# Side-chain choices in a minibinder for a P-II nitrogen regulator

How can a small protein grip a surface that mixes charged side chains with nonpolar patches? This site on a bacterial P-II family nitrogen regulator places acidic and basic residues beside prolines, leucine and valines, so a binder must accommodate both kinds of chemistry.

Target sequence: MKMILTYLPPYRLDRVTRALEHVEGFTGMTVTPARGFGREKLEDDARDVRDQLDDFTPTVRVEAVVSDDRAEAVVQAVLAAAHTGARGDGKIFVLPVEDGVRIKTKARGPRAV

Starting binder, 63 residues: SDEERVAALAVAAFREKYGPDVPYRILSVDPMRPARREYLVMIPARTPEGRPIVFASVENARN

This is the structural model for those sequences.
Amino acid sequence: MKMILTYLPPYRLDRVTRALEHVEGFTGMTVTPARGFGREKLEDDARDVRDQLDDFTPTVRVEAVVSDDRAEAVVQAVLAAAHTGARGDGKIFVLPVEDGVRIKTKARGPRAV
Amino acid sequence: SDEERVAALAVAAFREKYGPDVPYRILSVDPMRPARREYLVMIPARTPEGRPIVFASVENARN
Repeated sequence: MKMILTYLPPYRLDRVTRALEHVEGFTGMTVTPARGFGREKLEDDARDVRDQLDDFTPTVRVEAVVSDDRAEAVVQAVLAAAHTGARGDGKIFVLPVEDGVRIKTKARGPRAV
Repeated sequence: SDEERVAALAVAAFREKYGPDVPYRILSVDPMRPARREYLVMIPARTPEGRPIVFASVENARN
């Protein structure tokens, strides 16, 4: 199993959630509001004084656990939906998931997805 | 309140993109950057094809 961990600008979330619903084998995702800080923030000094006090920017975290054979399809769907080429497009991380348990059924491993 | 103001702004942005007849609800209004009176608004909706999406908008209560 893999976790597809994605950080996105909020204005791209609808495109990404729509794209993920079309991926075969996709079973669900968790969406979390977040605040991000990165190197690109340090390079932009056109902000007003109030922005200098708010170094972290709104972002959204999307988590999806999928089977190993679906991970690349999910990555490509997110990438296609989110990519603009501009700063702040976000990042995708693919993490191995050692084990999972579905609490309702107590099913373990791939059946927990 | 700030929350009511930014929710109204986010719904207006949602309707501009998806039209007046797409079913939606406001899931959350989360404070973000306090110096800007800024909030993240999450709006789950159903596309005309019946697919779930989540629209997110960052709004300032001063707008």

The structures and effects described here are a structural model's predictions, plausible but unverified. Every mutation is in the binder, and each mutant is made from, and compared with, the best design so far.

## 1. R33A and A56N

Is this pair expected to enhance affinity or reduce it? To reduce it sharply, leaving no reliable bound structure. Binder Arg33 lies against the target's Asp54 and Pro58, and binder Ala56 against its Pro10 and Leu13. Shortening the first likely sacrifices packing, while asparagine brings an amide to a nonpolar patch.

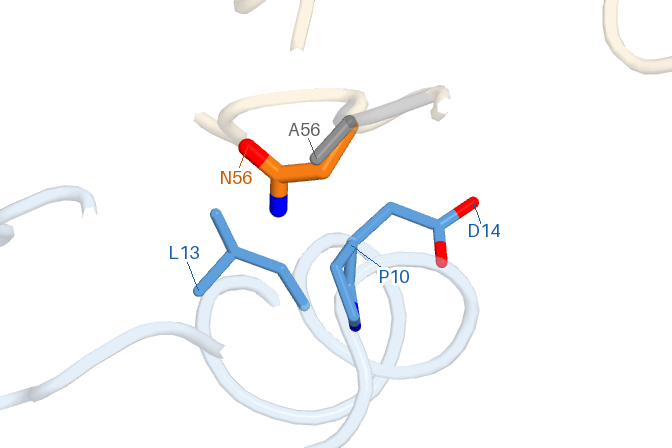
A56N laid onto the earlier pose near Pro10, Leu13 and Asp14, with the old side chain gray, the new one orange and target residues blue. Dashes in these pictures mark polar contacts in a single prediction; the discussion ignores those that don't recur across predictions.

## 2. K17M and E38F

Should we expect these to leave binding intact, or change it? To change it, much for the worse, with docking left uncertain. Methionine cannot make the salt bridge from the binder's helical Lys17 to target Asp14. Binder Glu38 only grazes target Pro58, so phenylalanine's role is unclear.

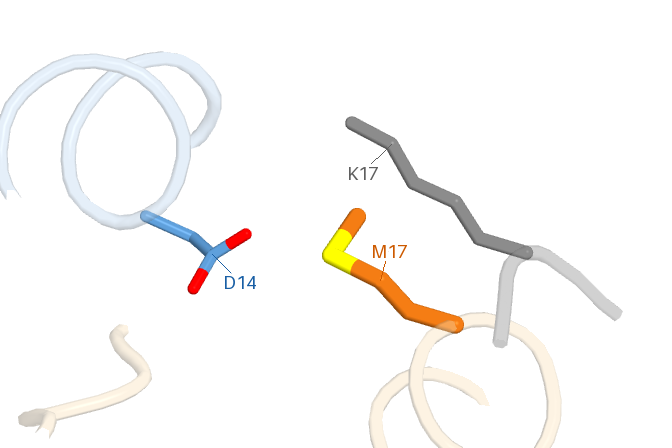
K17M beside target Asp14.

## 3. E16R and A35K

Do these leave affinity intact? No, predicted affinity increases. Binder loop residue 35 keeps its backbone hydrogen bond to target Asp54. As lysine, it also packs against target Arg50 and Asp54 and hydrogen-bonds to Arg50's backbone, possibly outweighing the lost salt bridge between binder Arg36 and target Asp51. Position 16 makes no lasting contact either way. Both mutations carry forward.

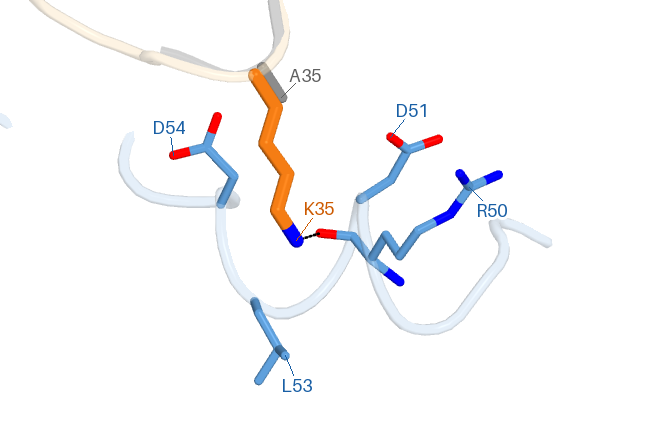
A35K with target Arg50, Asp51 and Asp54.

## 4. K17E and V58L

Are these expected to strengthen binding or weaken it? To weaken it. Glutamate replaces the salt bridge to target Asp14 with a nearby like charge, the probable cause. Binder Leu58 meets target Pro10 and Pro58 just as valine does. Binder Lys35 also loses its hydrogen bond to target Arg50.

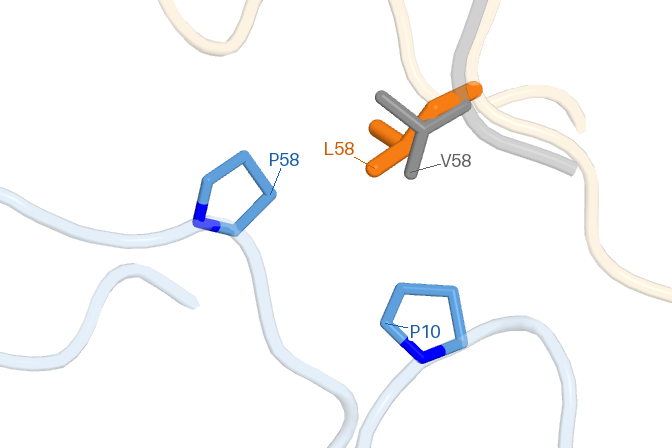
V58L with target Pro10 and Pro58.

## 5. F55Y and V58Q

Should binding hold or shift with this pair? It is predicted to worsen greatly, and the binder cannot be placed confidently. Both mutations add polarity to the binder's third strand: a hydroxyl on the ring touching target Asp14, and an amide against target Pro10 and Pro58. Either might be costly to bury.

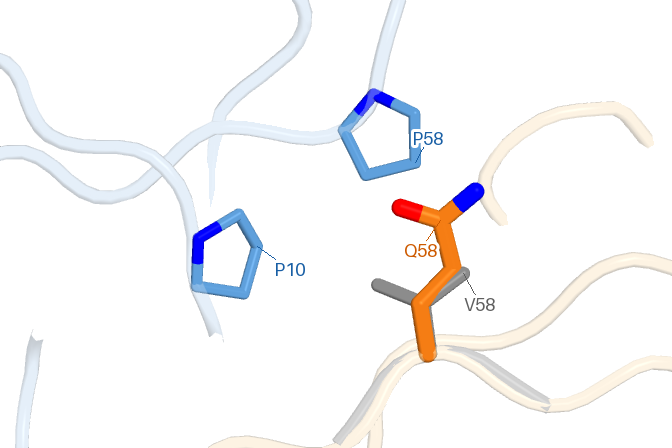
V58Q laid onto the earlier pose near target Pro10 and Pro58.

## 6. L9R and T47D

Does affinity stay intact here? Yes, it is predicted to be about the same. Binder Asp47 keeps threonine's packing on target Arg18 and adds a salt bridge, while binder Arg36 pairs with target Asp54. Binder Lys35 loses its side-chain contacts, perhaps cancelling those gains. Position 9 has no steady contact. Neither mutation is kept.

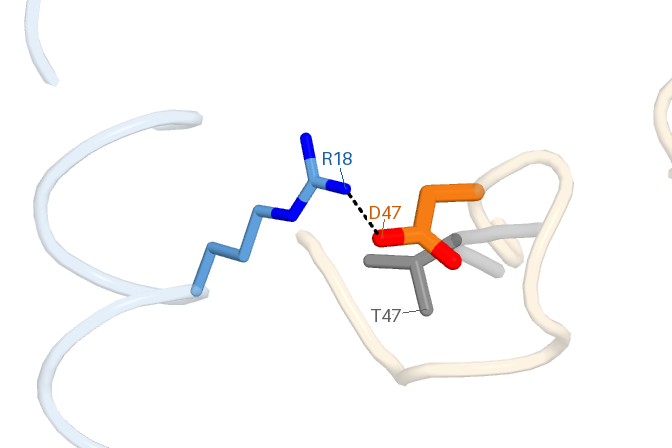
T47D beside target Arg18.

## 7. Y18R and M42W

Are these expected to raise affinity or lower it? To lower it steeply, with no dependable binding mode. Binder Tyr18 both hydrogen-bonds to and rests against target Asp14, a fit arginine may not reproduce. Rigid tryptophan may be too bulky where binder Met42 meets target Val31, Pro33 and Val60.

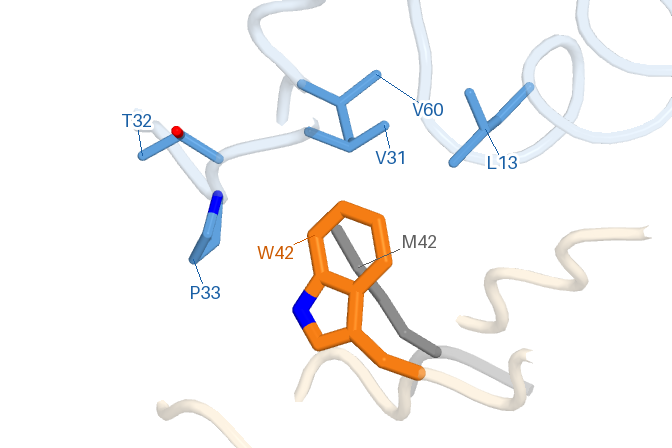
M42W among target Leu13, Val31, Pro33 and Val60.

## 8. E49S and A56R

Should we expect binding to survive these unchanged? No, it is predicted to deteriorate badly, and the complex becomes uncertain. Serine gives up binder Glu49's salt bridge to target Arg18. Arginine puts a long, charged side chain where a methyl group fits against target Pro10 and Leu13.

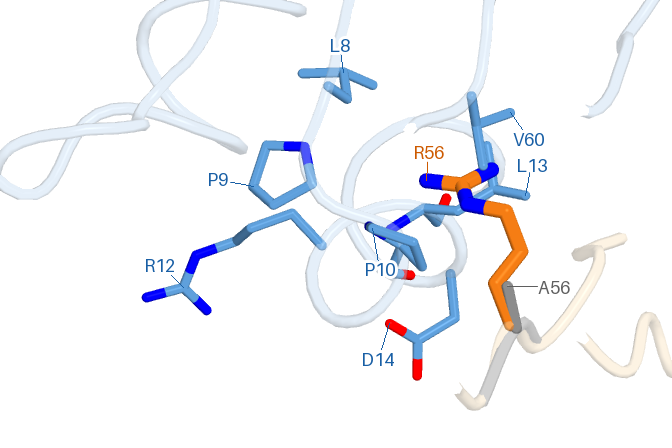
A56R laid onto the earlier pose near target Pro10 and Leu13.

## 9. R33K and I53Q

Do these preserve affinity? No, predicted affinity plunges, without a trustworthy docked structure. Lysine keeps the charge but lacks arginine's flat guanidinium, which may matter for packing on target Asp54, Phe56 and Pro58. Glutamine offers less nonpolar surface than isoleucine to target Arg18.

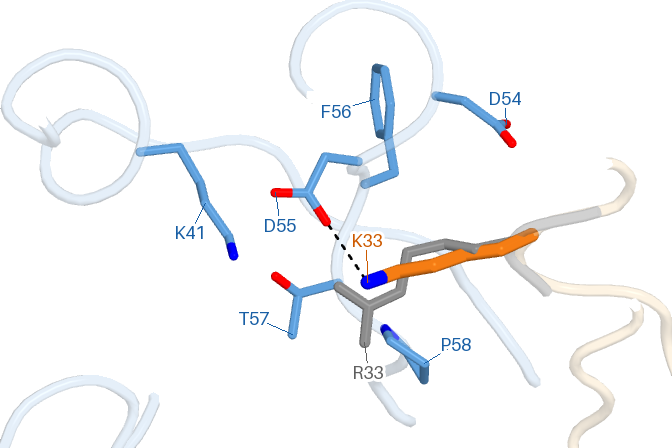
R33K near target Lys41, Asp54, Phe56 and Pro58.

## 10. M32F and P34A

Is this pair expected to help affinity or hurt it? To hurt it severely, leaving the binder's placement unresolved. Binder Met32 packs on target Pro58 and makes a backbone hydrogen bond to target Arg35; a stiff ring may disturb both. Binder Pro34 hardly reaches target Asp54, but may shape its own loop.

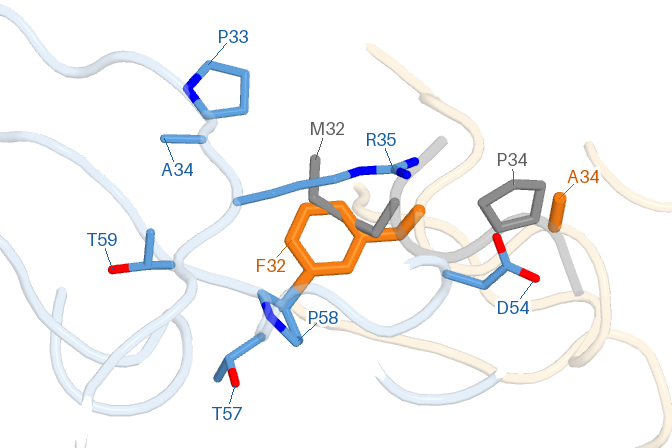
M32F and P34A near target Arg35, Asp54 and Pro58.

## 11. K35L and E49W

Should these leave binding as it is, or alter it? They are predicted to make it far weaker, with no convincing complex. Leucine lacks the amine that binder Lys35 offers to the backbone of target Arg50, and tryptophan cannot replace binder Glu49's salt bridge to target Arg18.

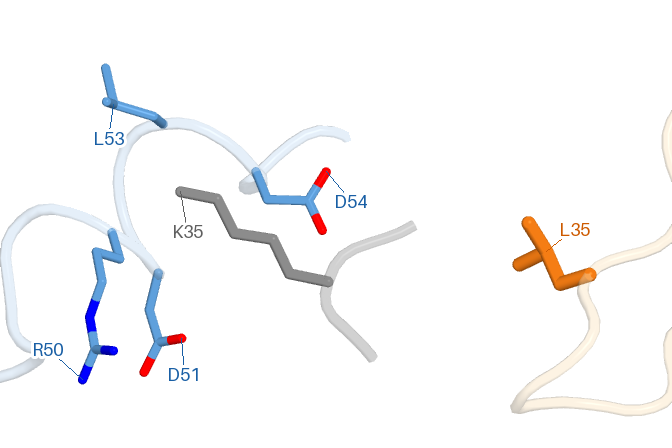
K35L laid onto the earlier pose near target Arg50 and Asp54.

## 12. A12E and I53F

Is affinity left intact by this pair? No, it is predicted to rise. Binder Ile53 touches only target Arg18, whereas phenylalanine spans Asp14, Thr17 and Arg18 along the target helix. That wider coverage plausibly explains the gain, even as binder Lys35 loses its packing. Position 12 makes no steady contact in either form. Both mutations join the best design so far.

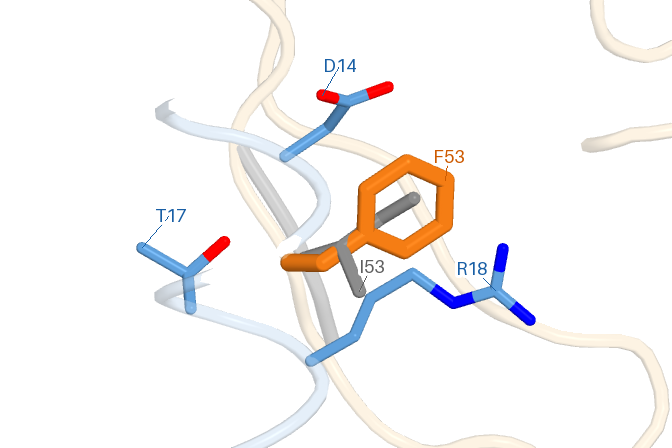
I53F with target Asp14, Thr17 and Arg18.

## 13. F53L and F55N

Are these expected to enhance affinity or reduce it? To reduce it greatly. Binder Leu53 retains only target Arg18, and binder Asn55 merely brushes the target Asp14 that phenylalanine covers. Together they suggest that this helix favors broad rings.

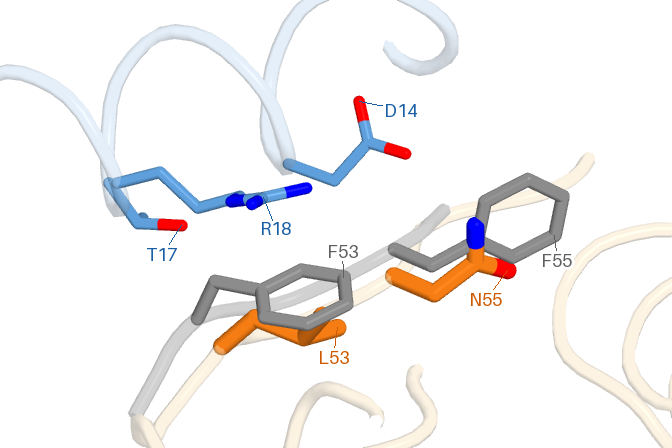
F53L and F55N with target Asp14, Thr17 and Arg18.

## 14. P31M and L40K

Should we expect binding to persist or change? To change, much for the worse, with no well-defined docking. Binder Pro31 may hold its backbone in position to hydrogen-bond with target Arg35. Lysine brings a charge to where binder Leu40 packs against target Pro10 and Pro33.

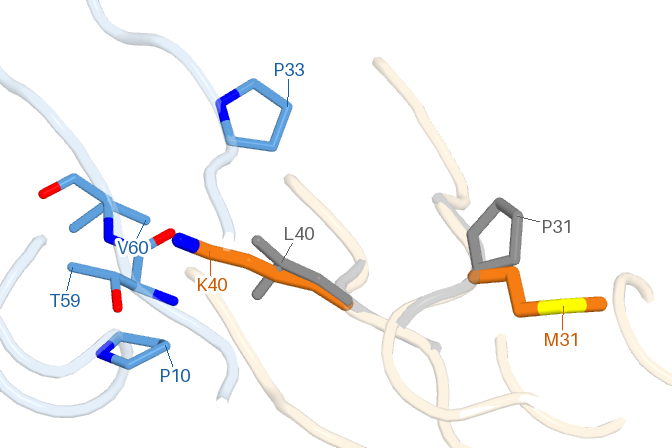
L40K and P31M laid onto the earlier pose near target Pro10 and Pro33.

## 15. K17S and A56E

Does affinity hold with these? No, predicted affinity falls steeply, and the bound arrangement is doubtful. Serine removes the salt bridge to target Asp14, while glutamate puts a charge against target Pro10 and Leu13. Larger polar residues at binder position 56 fare badly whatever their charge, though each comes with another mutation.

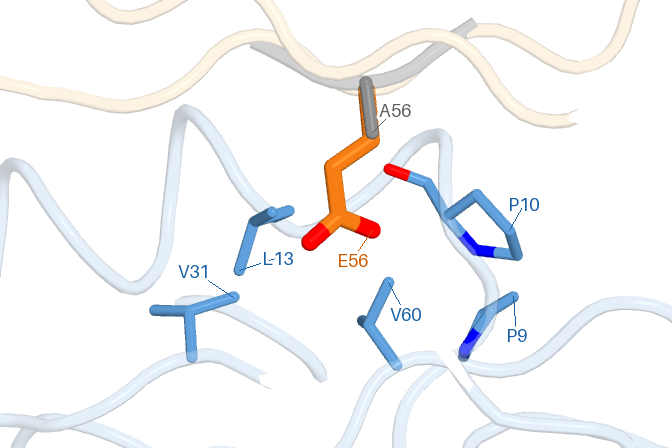
A56E laid onto the earlier pose near target Pro10 and Leu13.

## 16. K17L and R36H

Are these expected to tighten binding or loosen it? To loosen it considerably. Binder His36 gains a hydrogen bond to target Asp54, which arginine only skims. Binder Leu17, however, scarcely reaches target Asp14, and the lost salt bridge probably matters more.

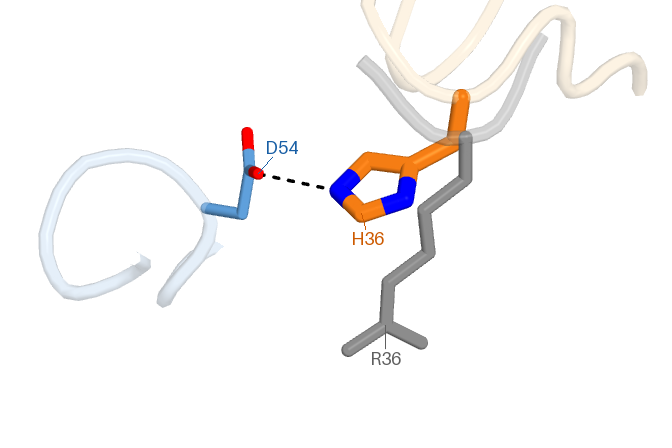
R36H beside target Asp54.

## 17. M32Y and F53L

Should this pair leave binding intact, or change it? It is predicted to weaken it drastically, with no credible placement. Tyrosine may crowd target Arg35 and Pro58, where binder Met32 packs. Leucine again removes the ring spanning target Asp14, Thr17 and Arg18.

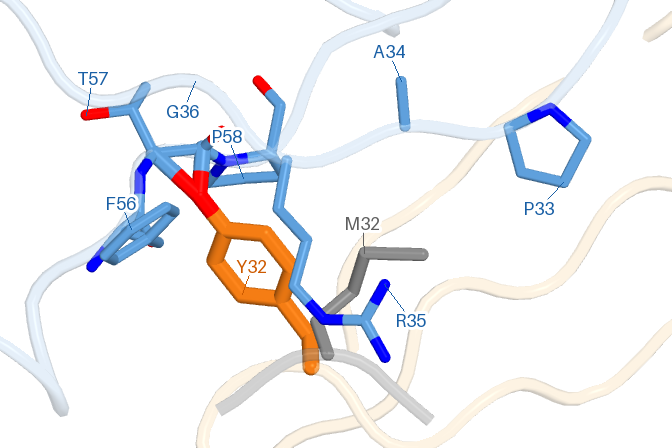
M32Y near target Arg35 and Pro58.

## 18. F14L and V58L

Do these leave affinity intact? No, predicted affinity increases, and both are kept. Binder position 14 has no steady target contact, and Leu58 retains valine's partners, target Pro10 and Pro58. Elsewhere, binder Tyr18 gains packing on target Arg18 and binder Val54 on target Thr17, while binder Met42 leaves target Pro33. A subtle reseating may help, but the contacts do not settle the cause. The gain does point to K17E as the problem in mutant 4.

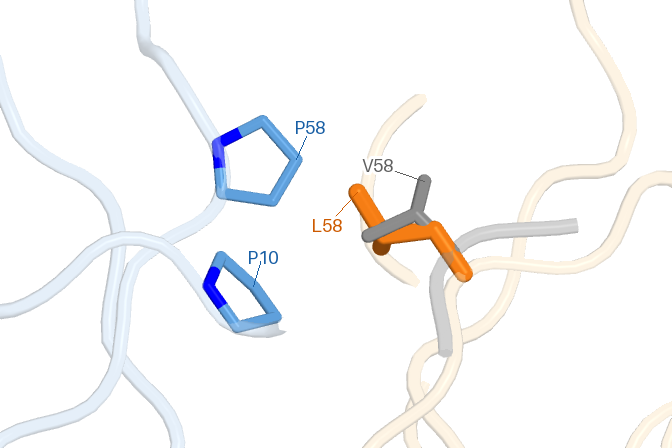
V58L with target Pro10 and Pro58.

## What this target wants from a binder

Mutant 18 is the best overall, combining A12E, F14L, E16R, A35K, I53F and V58L. Its interface is confidently modelled, and it is predicted to bind far better than the starting design.

Final sequence: SDEERVAALAVEALRRKYGPDVPYRILSVDPMRPKRREYLVMIPARTPEGRPFVFASLENARN

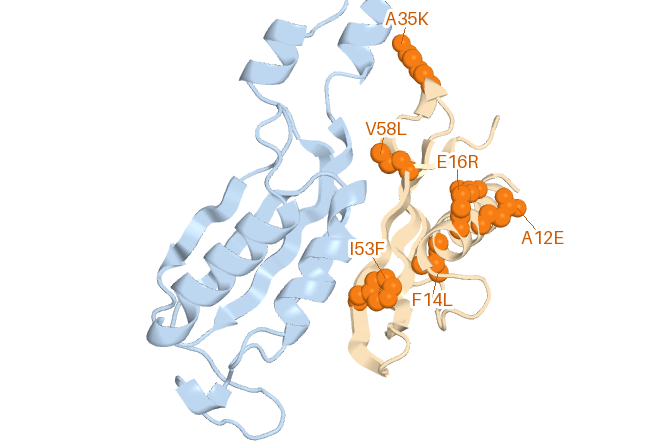
The final complex, with the target pale blue, the binder pale orange and side chains that differ from the start as orange spheres.

Because mutations come in pairs, individual preferences remain inferences. Around target Asp14, the predictions favor binder Lys17 for a salt bridge, Tyr18 for a hydrogen bond, and phenylalanines at 53 and 55 for packing. Binder Val54 adds backbone hydrogen bonds to this helix, and binder Arg51 pairs with target Glu21.

Against the target's Pro10, Leu13, Val31, Pro33 and Pro58, they favor nonpolar binder residues: small Ala56, aliphatic Leu40 and Leu58, and flexible Met32 and Met42. They also favor keeping binder Pro31 and Arg33, which meet target Arg35 and Asp54 respectively. Binder Lys35 is less certain, since its contacts do not persist in the final model.

The predictions argue against losing the positive charge at binder position 17, putting polar groups at 40, 56 or 58, forcing rings into 32 or 42, and shrinking 53 or 55.